The target was an ASCH domain-containing protein from Caldiarchaeum subterraneum, and the sequence shown may represent a single domain of it. The binding site lay across a set of β-strands and their neighboring loops, where nonpolar side chains were interspersed with lysines and arginines.

Target sequence: MEKKWTAKNSGSELDGLIVKQPYANQIINRLKKWEMRTKPPPKEKIGRRIYLLSAGYVLGIIMITGVKGPFNQRELKQYQRFHLGASPRYKYAWVVKVVKKFRRPRKYVHPWGAQVWVRDVKYAR

Starting binder, an 82-residue minibinder: DDDEEVISDAEVLAKYEKVKKQIRELAKKSKQKAKLREIARKMRAIEKKARAGKATFDDKVEFFRLVAMVNMIAHEDAKANQ

Predicted complex (target, then binder):
Amino acid sequence: MEKKWTAKNSGSELDGLIVKQPYANQIINRLKKWEMRTKPPPKEKIGRRIYLLSAGYVLGIIMITGVKGPFNQRELKQYQRFHLGASPRYKYAWVVKVVKKFRRPRKYVHPWGAQVWVRDVKYAR
Amino acid sequence: DDDEEVISDAEVLAKYEKVKKQIRELAKKSKQKAKLREIARKMRAIEKKARAGKATFDDKVEFFRLVAMVNMIAHEDAKANQ
């Protein structure tokens, strides 16, 4: 079966990162540059375009450009303006760059059980 | 197309000045000097396009992919040096 790709339908080939609200909106609007996690990002995801997913929608395209941490509690308080009150258990900052913001978020097919990553995001009807 | 392409030429140009310094400092002690030189060459090519107003969307995305690679080299070097 031959896979077709068009320049206008880039969504079929990108993975997606699930981020809860309000943090996802803060990221896509460039108010928040750090996505806080318990682990560093998988190396293979760094430098790749990925969809930003939240609440059943694709908000746009981001890129993880680096990692900071692990942070101790003092450092987390010191960097509050970057992580905007993330839980203290999240010791790593995934540094994110917004590549494209969708004017109208797009519904996507959420695979059963996905909590962090969605592979090869598909738009929903 | 109403979607907002967020990366501007100005952002590329400003980031290039910072990353250029970062690459110089890393290259002093890095075990990945050749990789850093290759990345610097590719970034300079994109910077020239951006300065001329000719950088495509894909050029700007590639620029930040290269920023990610520099940051990963810096991370690896910091771990190796303790």

All structures and outcomes described here were predicted by a model, and none was measured experimentally.

The binder's acidic N-terminal loop ran alongside target residues V98 to R103 and reached R106, while E11 of its first helix paired with target R30 and K97. Its third helix, from F57 to H75, lay across the adjacent surface, which included target I46, M63, T65 and V67. Each step made one substitution in the parent sequence, meaning the best design up to that point, and was judged against it.

## Step 1: A68P

Replacing A68 in the binder's third helix with proline was predicted to be severely damaging. The alanine had rested against target T65. Proline kept that contact and also reached target I46, but farther along the helix N71 lost its hydrogen bond to the target T65 backbone, and M72 and H75 parted from target I46 and V67, respectively. Proline is bulkier than alanine and lacks the amide hydrogen that a regular helix requires, so it may have bent or lifted this stretch. The parent sequence kept A68.

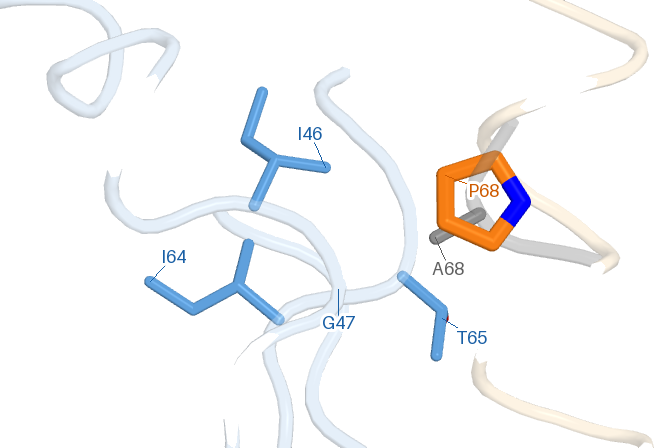
A68P beside target I46, G47, I64 and T65, with the old side chain in gray, the new one in orange and target residues in blue. Throughout, dashed lines are the polar contacts of just the one model drawn; only those that persist from model to model count as bonds in the text.

## Step 2: F64R

F64R, a turn earlier in the same helix, was predicted to be very harmful and was discarded. The phenylalanine had lain against target K97, whose long hydrocarbon stem can support an aromatic ring. With arginine, the binder could not be placed reliably on the target. A plausible reading was that the substitution both removed a useful ring and brought a positive charge next to the lysine.

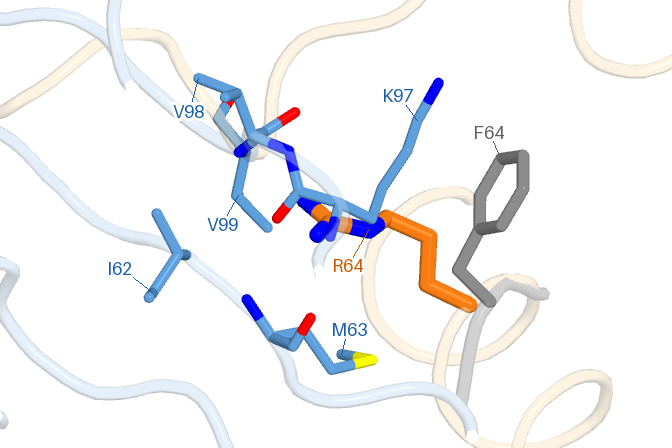
F64R, with the variant overlaid on the parent's pose, near target I62, M63, K97, V98 and V99.

## Step 3: R65S

The third-helix substitution R65S was predicted to be tolerated, with no clear gain. Arginine had made contact with target G47 and M63. Serine still met M63 and formed a hydrogen bond to the G47 backbone, while elsewhere binder E11 lost its salt bridge to target R30. The long side chain seemed dispensable, but as serine offered no advantage, the parent sequence was unchanged.

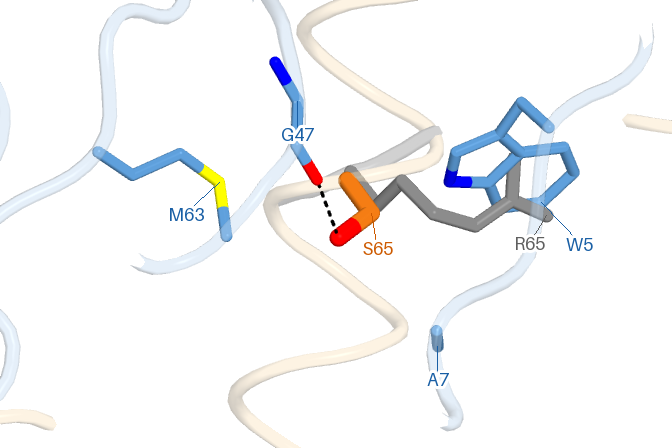
R65S with target W5, A7, G47 and M63.

## Step 4: D2Q

In the binder's N-terminal loop, D2Q was predicted to be harmless. Aspartate had sat against target R103, whereas glutamine only grazed it. Giving up the charge and most of the contact made little difference, which suggested that this position near the chain end contributed little. The substitution was not kept.

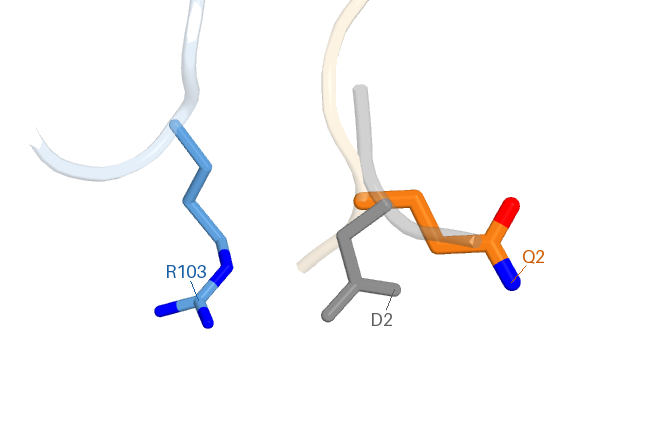
D2Q next to target R103.

## Step 5: E5G

The prediction for E5G, in the same loop, was neutral. Glutamate had only brushed target V99, and glycine made similarly faint contact with target V99 and K100. The flanking binder residues, E4 and V6, were hydrogen-bonded to the target through their backbones, which probably left little need for a side chain between them. E5 stayed in the parent sequence.

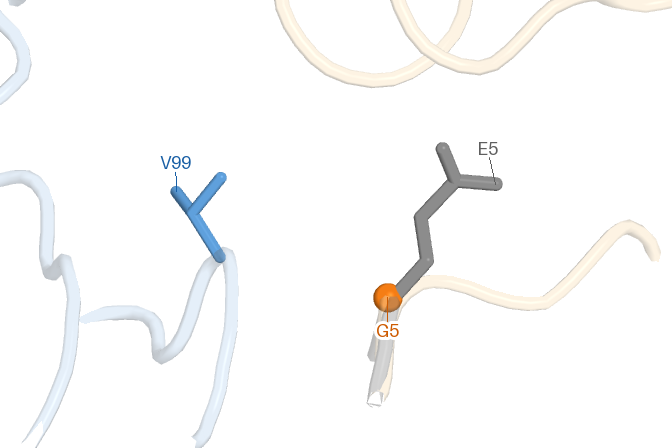
E5G next to target V99.

## Step 6: A68L

Leucine in place of binder A68 was predicted to be highly damaging. Where the alanine methyl group had fitted against target T65, the variant yielded no dependable bound arrangement. Leucine is nonpolar and favors helices, so backbone distortion could hardly explain both this result and that of proline. A shortage of room between the helix and the target strand was the likelier common cause, and alanine was retained.

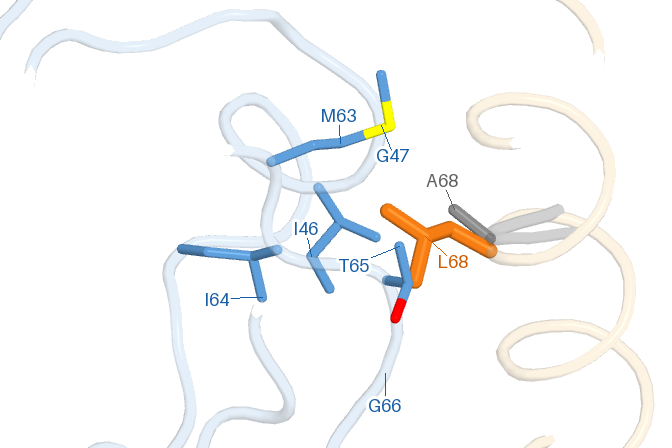
A68L, superimposed on the parent's pose, among target I46, G47, M63, I64, T65 and G66.

## Step 7: N71S

N71S, in the third helix, was predicted to be tolerated but no better than the parent sequence, and it was set aside. The hydrogen bond from asparagine to the target T65 backbone disappeared, and the shorter serine merely skimmed target T65, G66 and V67. Binder H75 also lost contact with target V67, but binder F64 gained contact with target T65, as did binder A68 with target I46. These gains may have offset the losses.

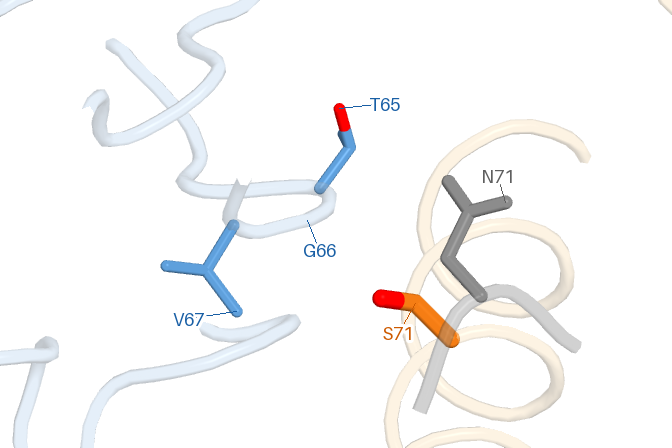
N71S beside target T65, G66 and V67.

## Step 8: A68R

A68R was predicted to do serious harm and was rejected. Alanine's close contact with target T65 gave way to a complex too uncertain to interpret. Arginine introduced a positive charge near an already basic surface, but uncharged leucine had also fared very badly, so size remained the simpler explanation.

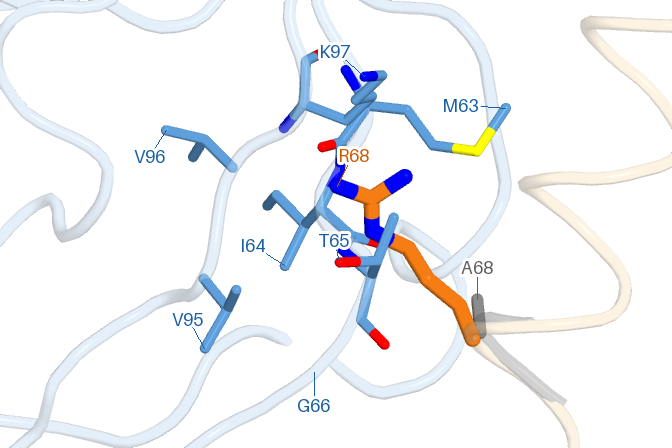
A68R, overlaid on the parent's pose, with target M63 to G66 and V95 to K97.

## Step 9: D3T

Exchanging loop residue D3 for threonine was predicted to be harmless. Aspartate had touched target K100 and F102, hydrogen-bonded to the R103 backbone and formed a salt bridge with R106. Threonine preserved only the F102 contact, but binder D2 gained a main-chain hydrogen bond with target R103, which may have compensated. A well-connected side chain was thus not necessarily an essential one. With no net benefit from the change, D3 remained.

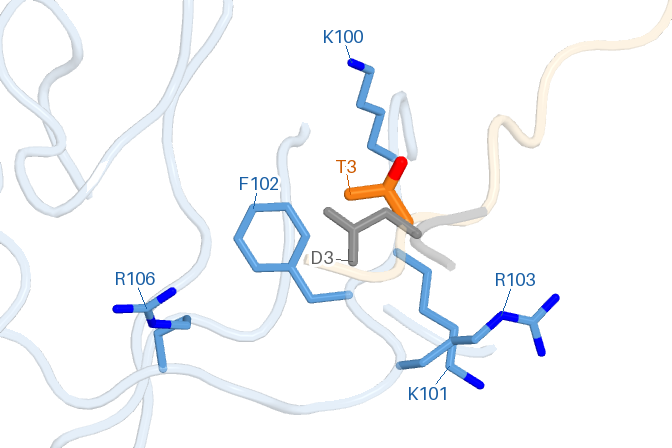
D3T with target K100, K101, F102, R103 and R106.

## Step 10: D2E

Lengthening binder D2 to glutamate was predicted to have essentially no effect, and the substitution was not adopted. Glutamate stayed against target R103 and added a salt bridge to it, while binder H75 lost its contact with target V67. Ion pairs on exposed loops compete with water and often yield little. That would fit the similar showing of aspartate, glutamine and glutamate at this position.

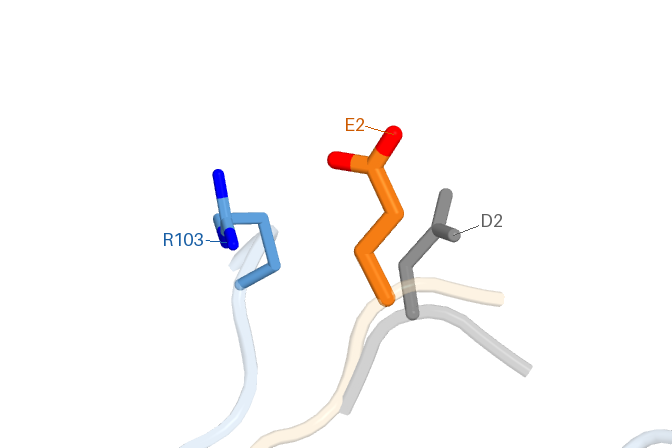
D2E beside target R103.

## Step 11: E4D

E4D shortened an acidic side chain in the binder's loop and was predicted to be tolerated, without improvement. The backbone hydrogen bond to target K101 persisted, as might be expected of a bond that used no side-chain atoms. Aspartate also formed a salt bridge with target R103, but as in the preceding step, pairing with this arginine brought no evident reward. The parent sequence kept E4.

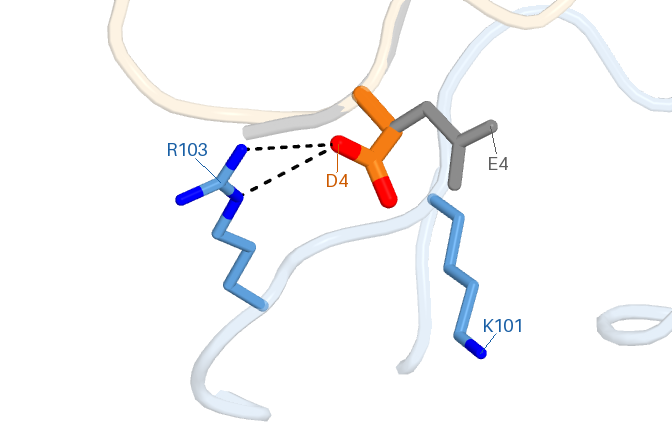
E4D near target K101 and R103.

## Step 12: F57V

Trimming F57 to valine, early in the third helix, was predicted to be harmless. The ring had leaned on target V99 and K100, whereas valine made no persistent contact with the target. Binder E5 meanwhile acquired a salt bridge to target K100. Either that pairing made up the difference or the ring had contributed little. The substitution was not carried forward.

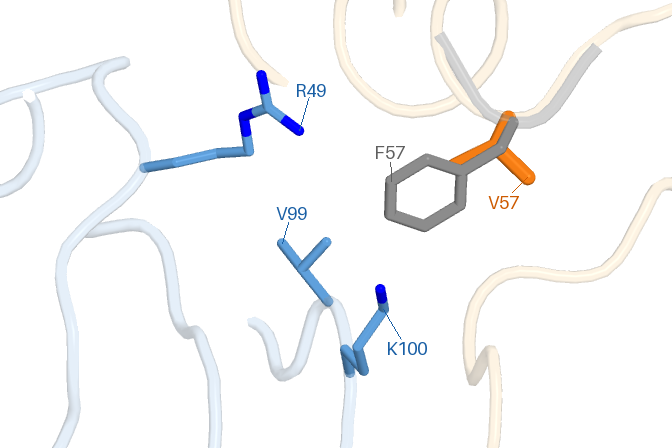
F57V with target R49, V99 and K100.

## Step 13: E11F

In the binder's first helix, E11F was predicted to be damaging, though less so than the substitutions at A68. Glutamate had formed salt bridges with target R30 and K97, but phenylalanine scarcely reached K97. Elsewhere, binder E4 picked up a salt bridge to target R30, and binder R65 lost contact with target M63. Because the link from E11 to R30 had been lost without penalty in step 3, the pairing with K97 was probably the more important. E11 was retained.

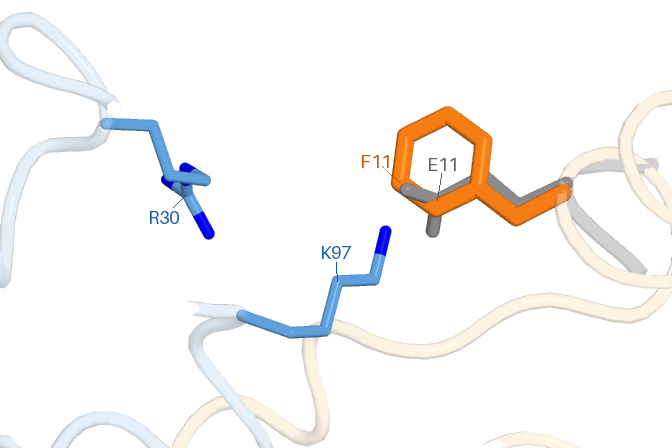
E11F near target R30 and K97.

## Step 14: A68M

Methionine at binder position 68 was predicted to be severely harmful. No trustworthy placement of the binder emerged, so there were no new contacts to compare with that of alanine against target T65. Even a flexible, unbranched side chain apparently needed more space than was available, in keeping with the results for proline, leucine and arginine. Alanine again stayed.

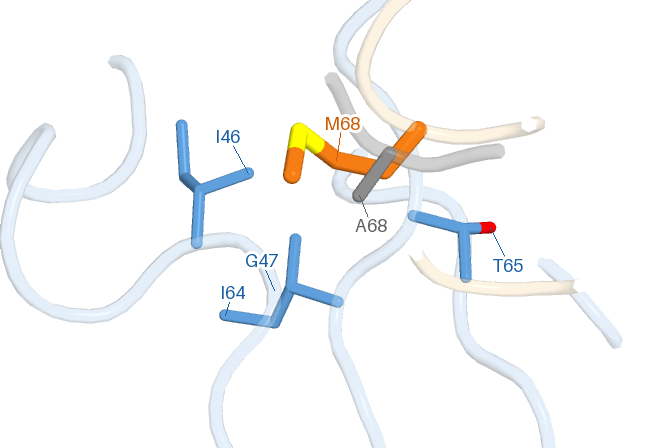
A68M with target I46, G47, I64 and T65.

## Step 15: F64W

F64W, in the third helix, was predicted to be advantageous. Tryptophan maintained the contact that phenylalanine had made with target K97 and extended it to target M63. Its broader ring system could plausibly cover the lysine stem and the methionine together. Set beside the result for arginine, this suggested that the position rewarded aromatic surface rather than size alone. The variant became the parent sequence.

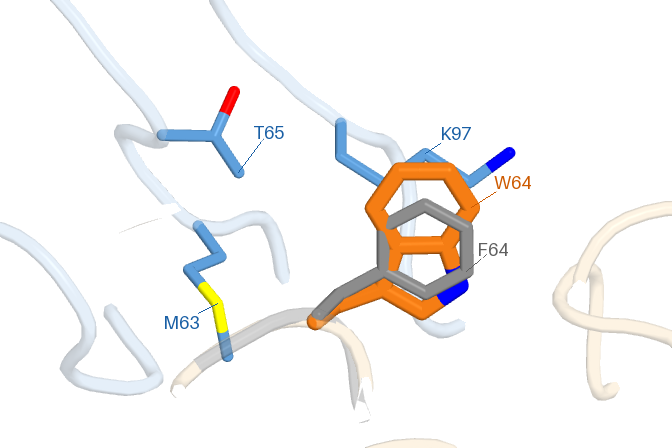
F64W beside target M63, T65 and K97.

## Step 16: H75Y

Introduced alongside W64, the substitution H75Y near the end of the third helix was predicted to be helpful. Like histidine, tyrosine lay against target V67, but it also hydrogen-bonded to the backbone of target G69. Its longer reach and terminal hydroxyl probably allowed it to satisfy a nonpolar and a polar partner at once. Salt bridges shifted elsewhere too, as binder D1 paired with target R106 and binder E4 replaced E11 as the partner of target R30, so the benefit could not be assigned to the new hydrogen bond alone. The substitution was kept.

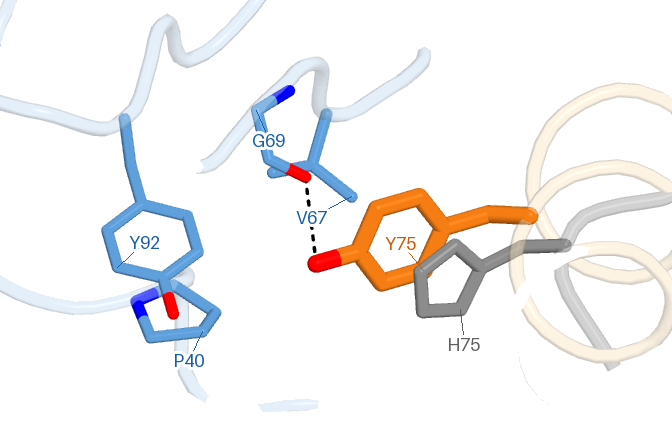
H75Y among target P40, V67, G69 and Y92.

## The resulting design

The best design carried F64W and H75Y and was predicted to be far better than the starting binder, with a confidently modelled interface.

Final sequence: DDDEEVISDAEVLAKYEKVKKQIRELAKKSKQKAKLREIARKMRAIEKKARAGKATFDDKVEFWRLVAMVNMIAYEDAKANQ

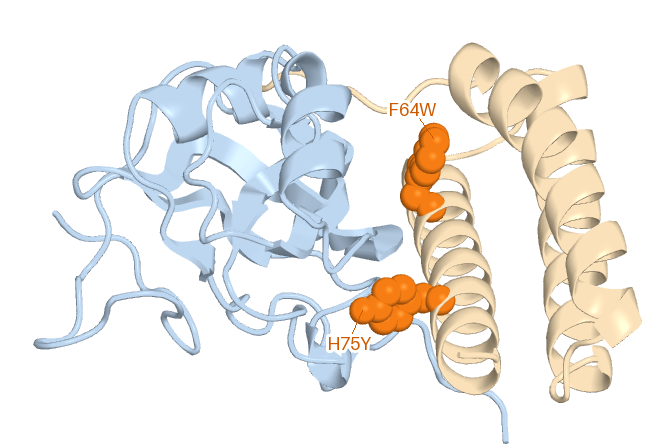
The final complex, with the target in pale blue, the binder in pale orange and the side chains introduced by F64W and H75Y as orange spheres.

Taken together, the predictions favored a binder whose third helix lay close against the target strands, with a small residue flanked by aromatic ones. They preferred alanine at position 68 opposite target T65, tryptophan at 64 across target M63 and K97, and tyrosine at 75 against target V67 and within reach of the G69 backbone. In the first helix, they favored keeping glutamate at 11, paired with target K97.

The N-terminal loop supplied backbone hydrogen bonds and acidic partners for the target's basic residues. Single substitutions at binder positions 2 to 5 were tolerated, as were smaller side chains at 57, 65 and 71, but extra salt bridges to target R103 offered no clear gain. The changes to avoid, according to the predictions, were proline or a bulky residue at 68, arginine in place of the ring at 64, and an aromatic residue in place of the acid at 11.